A tryptophan, carried on a helix with a phenylalanine nearby, is the most distinctive residue of this site on a putative tail fiber assembly protein from Enterobacterales. Glutamines, a tyrosine, a glutamate and a histidine continue along the helical surface, and the loop at the end of the chain adds a second tryptophan and more acidic residues. The binder is a nanobody, numbered sequentially along its chain, as is the target. Every structure and outcome here is a computed prediction, with no affinity measurement behind it.

The target sequence, possibly one domain of the protein, is: MVRSQKCELMKTPFTSAQWQQQAGYEKQHLMGVAKEHIASLQYAVDLKMATDEEQAALAEWKKYCVLLNRVDCSAAPDIQWPELPS

The starting nanobody is: QVQLQESGGGLVQAGGSLRLSCAASGRTYSISAMGWFRQAPGKEREFVATIMRFLGLPYYTDSVKGRFTISRDNAKNTVYLQMNSLKPDDTAVYYCAAMVGLRRDLDSEEAYDYWGQGTQVTVSS

In silico complex, binder last:
Amino acid sequence: MVRSQKCELMKTPFTSAQWQQQAGYEKQHLMGVAKEHIASLQYAVDLKMATDEEQAALAEWKKYCVLLNRVDCSAAPDIQWPELPS
Amino acid sequence: QVQLQESGGGLVQAGGSLRLSCAASGRTYSISAMGWFRQAPGKEREFVATIMRFLGLPYYTDSVKGRFTISRDNAKNTVYLQMNSLKPDDTAVYYCAAMVGLRRDLDSEEAYDYWGQGTQVTVSS
């Protein structure tokens, strides 16, 4: 027997294509944000001006970028988005 | 690291209209959807409406469909709730909420990561 979870998933009027398109735009946007953070932090490291906090942030954003690149938008809306850097 | 500030609440007679605003500030790049919940005295907080950031697709609870319109100004990171044909049953504190990372449970409180302080809407008969 079909559970109530299936009924709840069909609550919204949105198609699979709309969910996937929204997820695609979100992934593209967040990749851009991550790359901007990484670039500026990498300059601080390259110039030997980085604080301990900046080095830690760089590592966190690089990890986020790797995980985000692996996100499969065809699984929308059932995507496990990587945790944002703190 | 996201702050939400509601405005536009007040006292209005039944049949009237109000427009709520919610401005997001801080790390707003992370927001995937913004919406509204409301809590009447002695009741649980309930979903009202939400809108997706990129496609601008709105979703409404049945009791407000056709009367309320949610919209988003992407440049200002602000969402609006236009409330028309107000009824005494719409009396509540209205909370703005923001979702980080799009999830299917658009009407669930647990899907929203940041919350405003609320704005009172009172509809007199």
């Amino acid at each position: 027997m079909v559970r109530s979870q299936k009924c709840e998933l069909m609550k919204t009027p949105f198609t699979s294509a709309q969910w996937q398109q929204q997820a695609g735009y979100e992934k593209q946007h967040l990749m851009g944000v991550a790359k901007e953070h990484i670039a500026s932090l990498q300059y601080a490291v390259d110039l030997k001006m980085a604080t301990d906090e900046e080095q830690a942030a760089l590592a966190e954003w690089k990890k986020y970028c790797v995980l985000l690149n692996r996100v499969d938008c065809s699984a929308a809306p059932d995507i496990q988005w990587p945790e944002l850097p703190s | 690291q996201v702050q939400l500030q509601e405005s536009g609440g007040g006292l209005v007679q039944a049949g009237g209209s109000l427009r709520l605003s919610c401005a997001a500030s801080g790390r707003t790049y992370s927001i995937s959807a913004m919406g509204w919940f409301r809590q009447a005295p002695g009741k649980e907080r309930e979903f009202v409406a939400t809108i997706m950031r990129f496609l601008g697709l709105p979703y409404y609870t049945d009791s407000v469909k056709g009367r309320f319109t949610i919209s988003r100004d992407n440049a200002k990171n602000t969402v609006y709730l236009q409330m028309n044909s107000l009824k005494p049953d719409d009396t509540a504190v209205y909370y703005c909420a923001a979702m980080v990372g799009l999830r299917r449970d658009l009407d669930s409180e647990e899907a929203y990561d940041y919350w405003g302080q609320g704005t009172q809407v009172t509809v007199s008969s």

In the starting model, the binder's CDR2 lies along the target helix from Gln18 to His29. CDR3 meets target Trp19 and the terminal loop, while CDR1 reaches the target's His29 and last residues.

The first variant is L55R/R103F. Binder Leu55, in CDR2, rests against target Gln18, Gln21, Gln22 and Tyr25, while Arg103, in CDR3, only grazes target Trp19 and Pro77. Taken together, the replacements appear to disfavor predicted binding strongly. The complex cannot be modelled reliably, so no new contacts can be described. A charge may sit poorly where leucine covers the helix, but neither change is isolated.

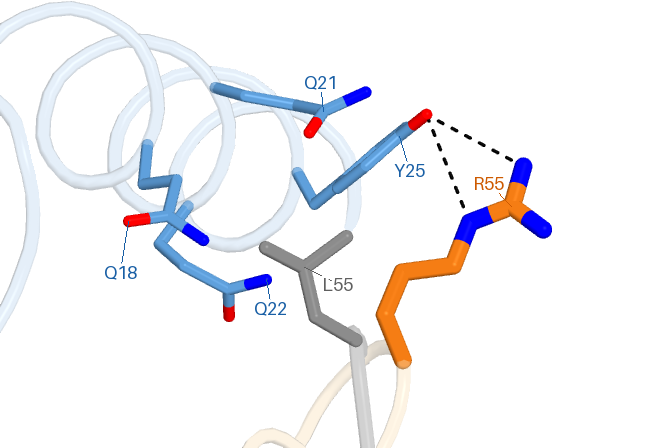
L55R beside target Gln18, Gln21, Gln22 and Tyr25, with the old side chain gray, the new one orange and target residues blue. Only one of the repeated predictions is pictured each time, with dashes for its possible hydrogen bonds; some don't hold up in repeat predictions, and the text doesn't count them.

The binder is next changed by L55S/R104V/D107Y. Besides Leu55, this removes CDR3's Arg104, which touches target Leu9 and Pro77 and forms a salt bridge with Asp78, and Asp107, which has no steady partner. What follows for predicted binding is impairment. Ser55 hydrogen-bonds to target Gln22 and retains Tyr25, Val104 meets target Thr12, Trp19 and Pro77, and Tyr107 brushes target Lys11. The lost salt bridge and thinner cover over the helix are both plausible costs.

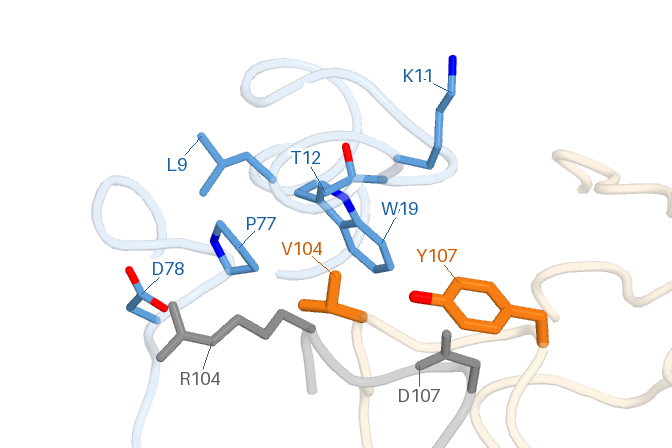
R104V and D107Y with target Leu9, Lys11, Thr12, Trp19, Pro77 and Asp78.

In S30F/S32Y/Y59L, two CDR1 serines with only glancing contacts are enlarged, and binder Tyr59 is taken from its place against target Thr12, Pro13 and Phe14. This variant's modelled grip is looser than before. Phe30 reaches target Leu30 and Leu84, and Tyr32 reaches target Glu26 and Trp81, but Leu59 hardly meets Pro13. The added aromatic contacts may not repay the loss of the ring at 59.

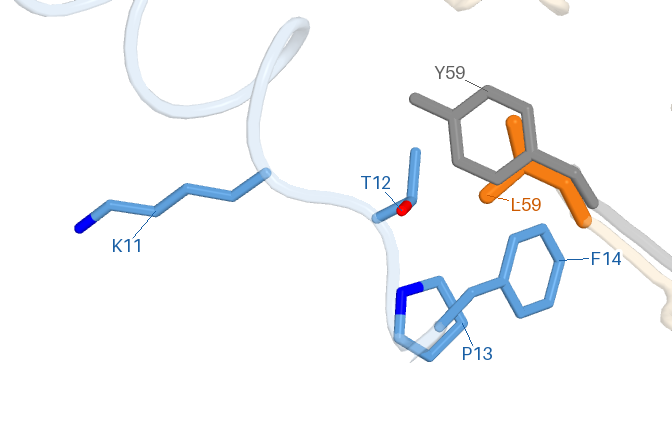
Y59L with target Thr12, Pro13 and Phe14.

F54N/L55F alters neighbors in CDR2. Binder Phe54 lies over target Gln22, Tyr25, Glu26 and His29, with Leu55 beside it on the same helix. With these replacements, the complex is predicted to hold about as before. Asn54 hydrogen-bonds to target Gln22 and Glu26, and Phe55 leans on target Gln21 and Tyr25. Polar bonds and a relocated ring seem to offset what is removed, but the starting design remains the best design so far.

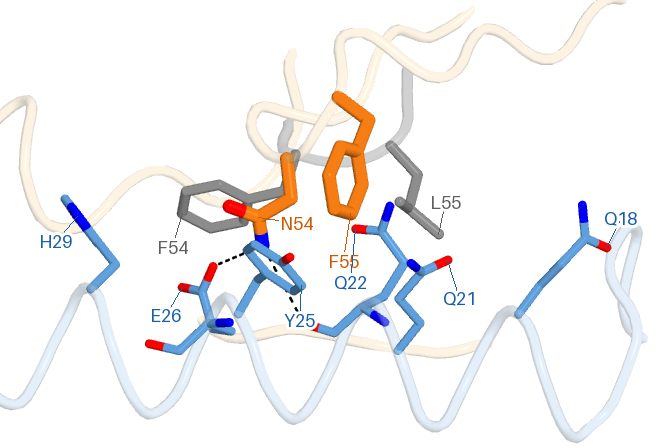
F54N and L55F along the target helix from Gln18 to His29.

Y29D/V100R/G101Y involves CDR1 and CDR3. Binder Tyr29 touches target Val33, His37 and Trp61 and bonds through its backbone to target His29. Binder Val100 touches target Leu84, and Gly101 skims target Glu26 and Trp81. As far as predicted binding goes, the combination is beneficial, and it is carried forward. Asp29 keeps the backbone bond and the Val33 contact, Arg100 forms a salt bridge with target Glu83, and Tyr101 lies against target Trp81. A positive charge plausibly suits this acidic loop, though the gain belongs to the set as a whole.

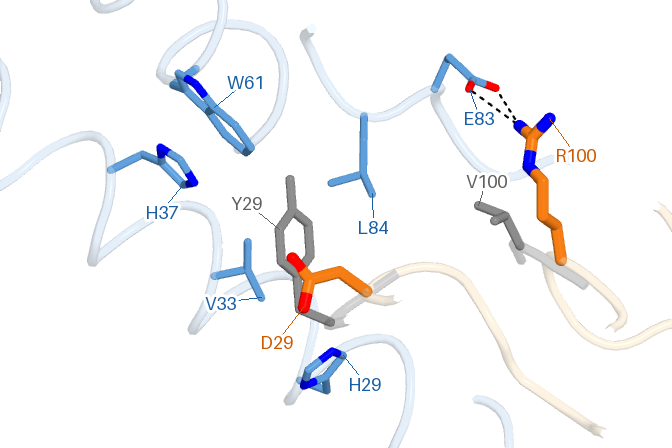
Y29D and V100R with target His29, Val33, His37, Trp61, Glu83 and Leu84.

On this new background, S30T/R100G/L102I replaces the binder's lightly engaged Ser30, the Arg100 paired with target Glu83, and Leu102, which sits against target Trp19 and Gln22. Predicted binding under these replacements is greatly impaired. Thr30 touches target Leu84 and Ile102 keeps both of the leucine's partners, but Gly100 cannot form the salt bridge. That loss is the most visible cost, although a change of shape at 102 could also matter.

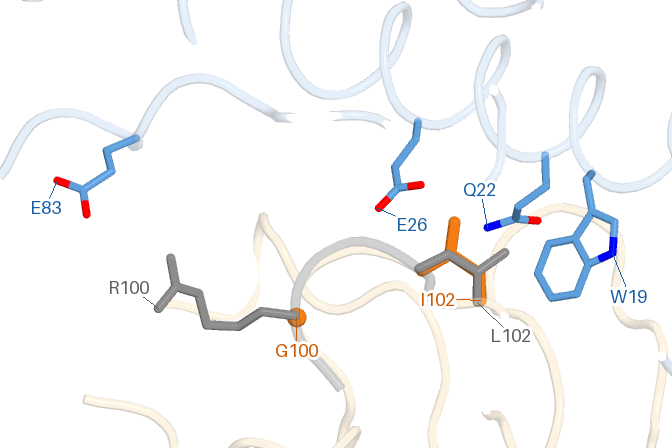
L102I and R100G with target Trp19, Gln22, Glu26 and Glu83.

F54L/Y59H changes the binder ring that spans target Gln22 to His29 and the one that now touches only target Pro13. Together they appear to disfavor predicted binding heavily. His59 still meets Pro13, whereas Leu54 retains Tyr25 and Glu26 but loses Gln22 and His29. A leucine probably covers less of the helix than a flat ring does.

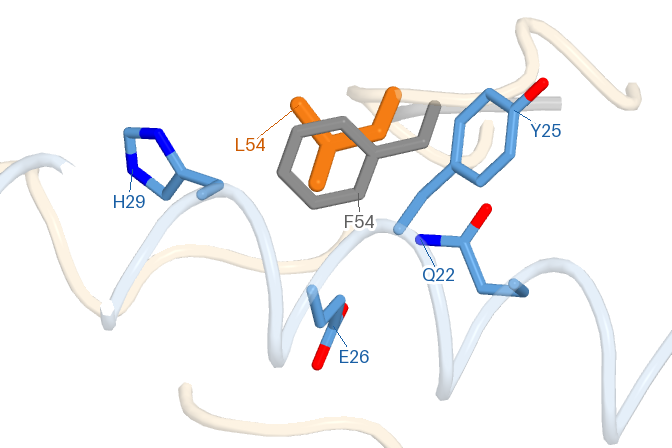
F54L, from the paired variant, with target Gln22, Tyr25, Glu26 and His29.

The binder is then changed by F54L alone, removing the same ring from the helix. The predicted consequence is impairment, plain but milder than with the pair. Leu54 again reaches only target Tyr25 and Glu26. This supports a cost for reduced coverage without replacement hydrogen bonds, and suggests that Y59H adds a penalty of its own, which its contacts do not explain.

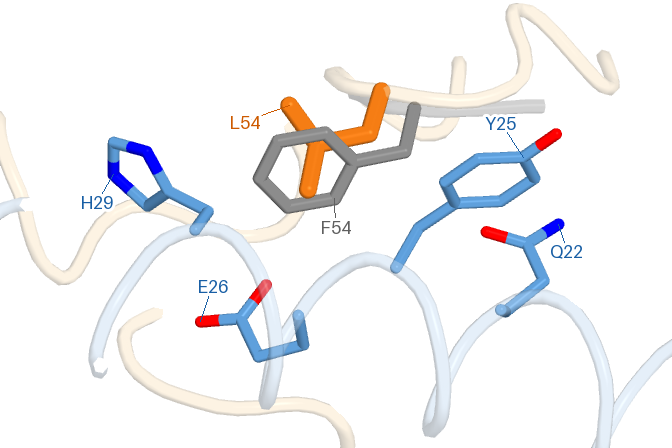
F54L alone with target Gln22, Tyr25, Glu26 and His29.

R53Q/R104D removes two binder arginines: Arg53 of CDR2, at the fringe of target Gln22 and His29, and Arg104, which meets target Pro77 and pairs with Asp78. The variant's computed grip is looser than that of the best design so far. Gln53 stays marginal, while Asp104 finds a salt bridge with target Arg3 and touches Trp19 and Pro77. The new pairing may be poor compensation for placing an acid near Asp78, though R53Q could share the blame.

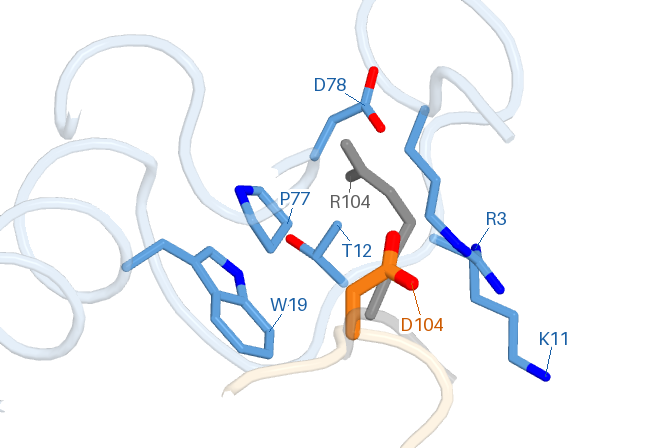
R104D with target Arg3, Trp19, Pro77 and Asp78.

D29L replaces the binder aspartate that touches target Val33 and bonds through its backbone to target His29. Owing to this replacement, the modelled complex weakens sharply. Leu29 keeps both interactions, so they do not account for the result. The aspartate may contribute through its charge or through the shape it gives CDR1.

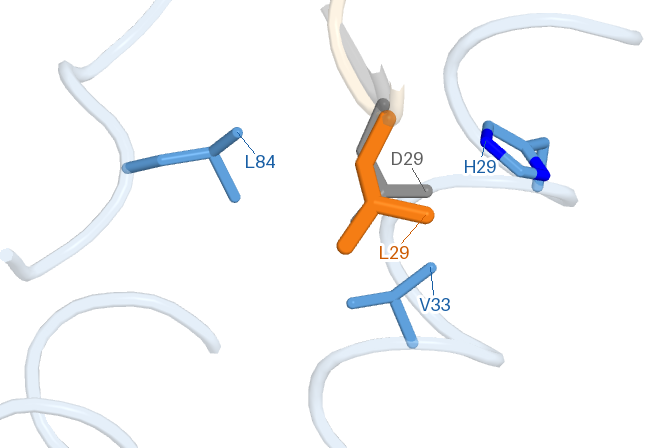
D29L with target His29, Val33 and Leu84.

Y101N takes away the binder ring lying against target Trp81. For predicted binding it is essentially neutral, and Tyr101 stays. Asn101 still touches Trp81 and adds a hydrogen bond to target Glu26. The position evidently does not require an aromatic ring, perhaps because a polar bond can make up for the smaller surface.

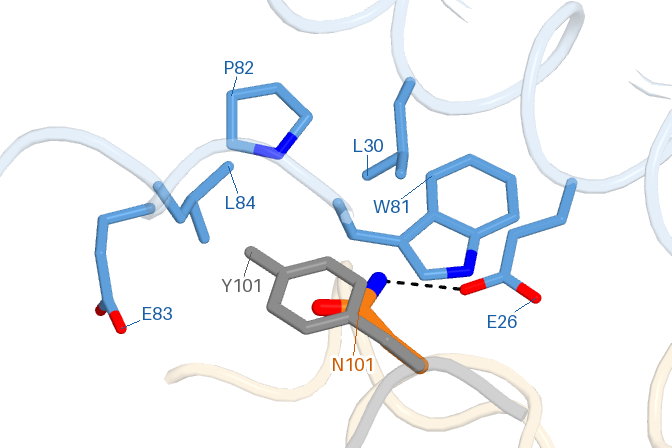
Y101N with target Glu26, Trp81 and Glu83.

M52N/L106I changes two residues on the same aromatic patch. Binder Met52, in CDR2, touches target Phe14, Trp19 and Gln22, and Leu106, in CDR3, touches Phe14 and Trp19. Binding under this pair is predicted to improve, making it the best design so far. Asn52 gives up the aromatics but hydrogen-bonds to Gln22, while Ile106 keeps both and adds target Pro13. Matching amide to amide and extending the nonpolar contact could each help, but their shares are unknown.

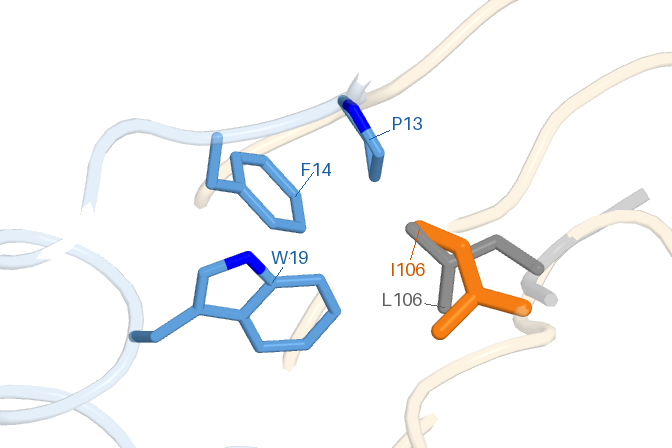
L106I with target Pro13, Phe14 and Trp19.

L102I is now tried alone. Binder Leu102 here nestles among target Trp19, Gln22, Ala23 and Trp81, with backbone hydrogen bonds to Glu26 and Trp81. Taken on its own, the replacement appears to disfavor predicted binding severely. Ile102 loses Ala23 and both its packing and its bond with Trp81. Isoleucine has the same volume but branches nearer the backbone, which probably fits this recess poorly. That may also explain part of the earlier loss with S30T/R100G/L102I.

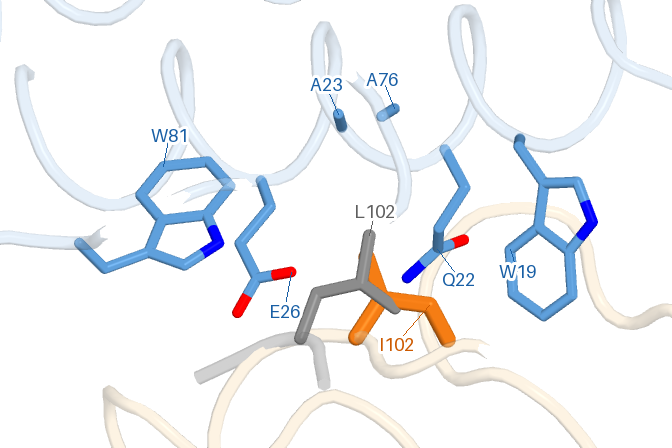
L102I with target Trp19, Gln22, Ala23, Glu26 and Trp81.

The binder is changed by R100E/Y101H at positions facing the terminal loop. Arg100 pairs with target Glu83, while Tyr101 now touches target Leu30, Trp81 and Glu83 and bonds to the Leu84 backbone. What follows in the prediction is weaker binding. Glu100 makes almost no contact, and His101 bonds to target Glu26 and keeps Trp81. Since asparagine is tolerated at 101 with similar contacts, charge reversal near Glu83 is the likelier cause.

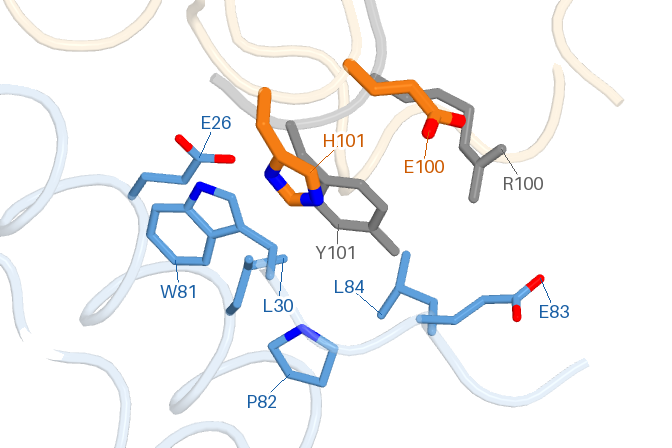
Y101H and R100E with target Glu26, Trp81, Glu83 and Leu84.

L57I/L102A replaces CDR2's Leu57, which lies against target Phe14, Gln18 and Gln22, along with the binder leucine between the target's tryptophans. This variant's predicted grip is much looser than before. Ile57 retains only Phe14, and Ala102 only Trp19. Alanine presumably leaves the recess underfilled, although the contact lost at 57 may contribute too.

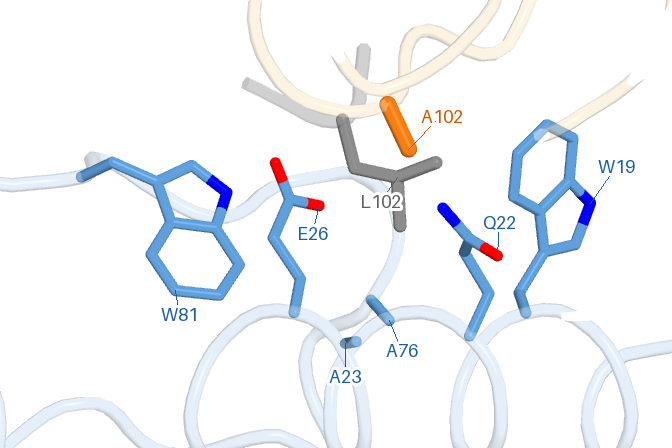
L102A with target Trp19, Gln22, Ala23, Glu26 and Trp81.

D29S/F54I alters binder Asp29, beside target His29 and Val33, and binder Phe54, over target Tyr25, Glu26 and His29. Owing to the pair, the complex is expected to weaken considerably. Ser29 keeps the backbone bond but loses Val33, and Ile54 loses Glu26. Both positions also fare poorly with leucine, so either replacement, or both, could be responsible.

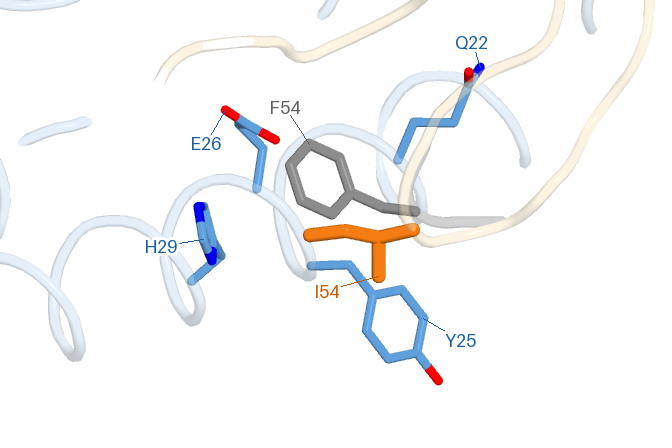
F54I with target Gln22, Tyr25, Glu26 and His29.

R53L replaces a binder arginine that only just reaches target His29. As far as computed binding goes, it is highly detrimental. Leu53 has no lasting contact, and in CDR3, Tyr101 slips from target Leu30 and Glu83 and Leu102 from Trp81. So slight a direct contact cannot explain the size of the loss. The arginine may support the loops or offer a favorable charge near target Glu26, which would also fit the result with R53Q/R104D.

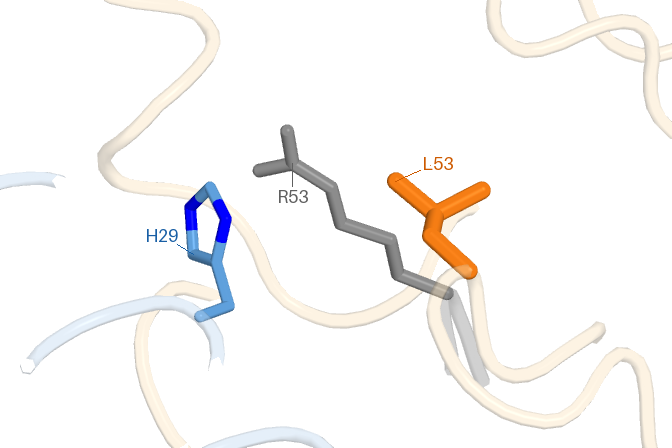
R53L with target His29.

A33F enlarges a CDR1 alanine that makes no steady contact with the target. Predicted binding under A33F is improved, and the replacement is kept. Phe33 reaches target Phe14, while binder Ser32 gains a hydrogen bond to target Glu26 and Tyr101 one to target Glu83. The ring probably fills spare room by the aromatic patch that Met52 once touched. The gain comes even though Asn52 loses its hydrogen bond to target Gln22.

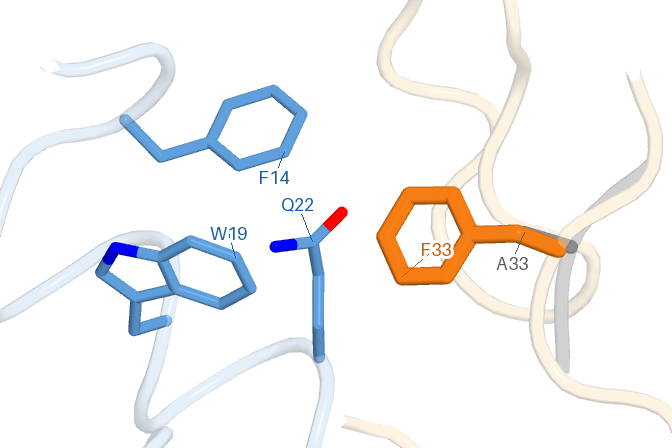
A33F with target Phe14, Trp19 and Gln22.

L57F enlarges the binder leucine resting on target Phe14, Gln18 and Gln22. By itself, it appears to be neutral for predicted binding, and Leu57 is retained. Phe57 meets the same partners, suggesting that there is room for a ring but little more for it to gain.

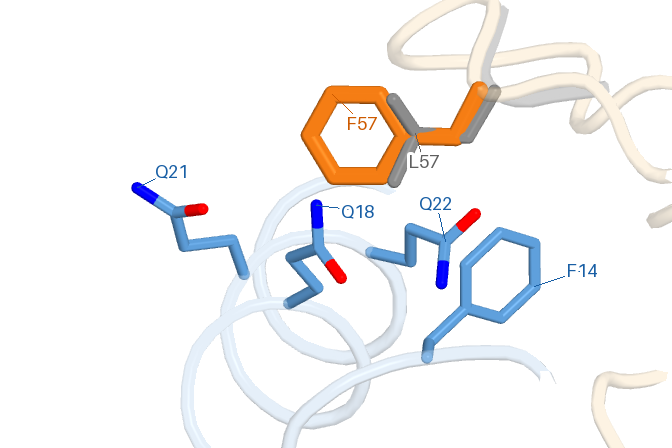
L57F with target Phe14, Gln18, Gln21 and Gln22.

The best design overall carries Y29D/A33F/M52N/V100R/G101Y/L106I. It is predicted to bind far better than the starting nanobody, and its interface is modelled with confidence.

Its sequence is: QVQLQESGGGLVQAGGSLRLSCAASGRTDSISFMGWFRQAPGKEREFVATINRFLGLPYYTDSVKGRFTISRDNAKNTVYLQMNSLKPDDTAVYYCAAMRYLRRDIDSEEAYDYWGQGTQVTVSS

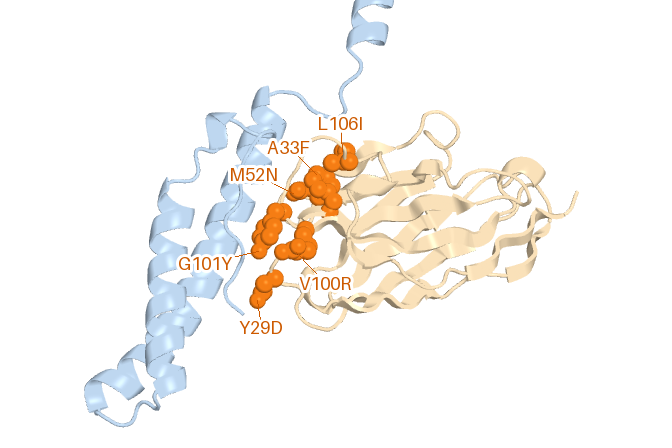
The whole final complex, with the target pale blue, the binder pale orange and side chains that differ from the start as orange spheres.

For this target, the predictions favor nonpolar side chains of the right shape around its aromatic residues. Binder position 102 wants leucine between target Trp19 and Trp81, where even isoleucine is costly. Target Phe14 welcomes phenylalanine at binder position 33, alongside isoleucine at 106, which arrives together with asparagine at 52, and either leucine or phenylalanine at 57. Tyrosine at 59 is best left beside target Pro13. Along the target helix, binder Phe54 and Leu55 serve well, and the Asn54/Phe55 pair does about equally, whereas variants with aliphatic residues at 54, or arginine or serine at 55, fare worse.

At the target's acidic loop, the predictions favor binder arginines at 100 and 104, facing Glu83 and Asp78, although their removal is only seen alongside other changes. Binder position 101 accepts tyrosine or asparagine against target Trp81. Binder Asp29 and Arg53 are worth keeping despite their modest contacts. The changes to avoid are acids facing the acidic loop, a smaller or differently branched residue at 102, and hydrophobic replacements such as leucine at 29 or 53.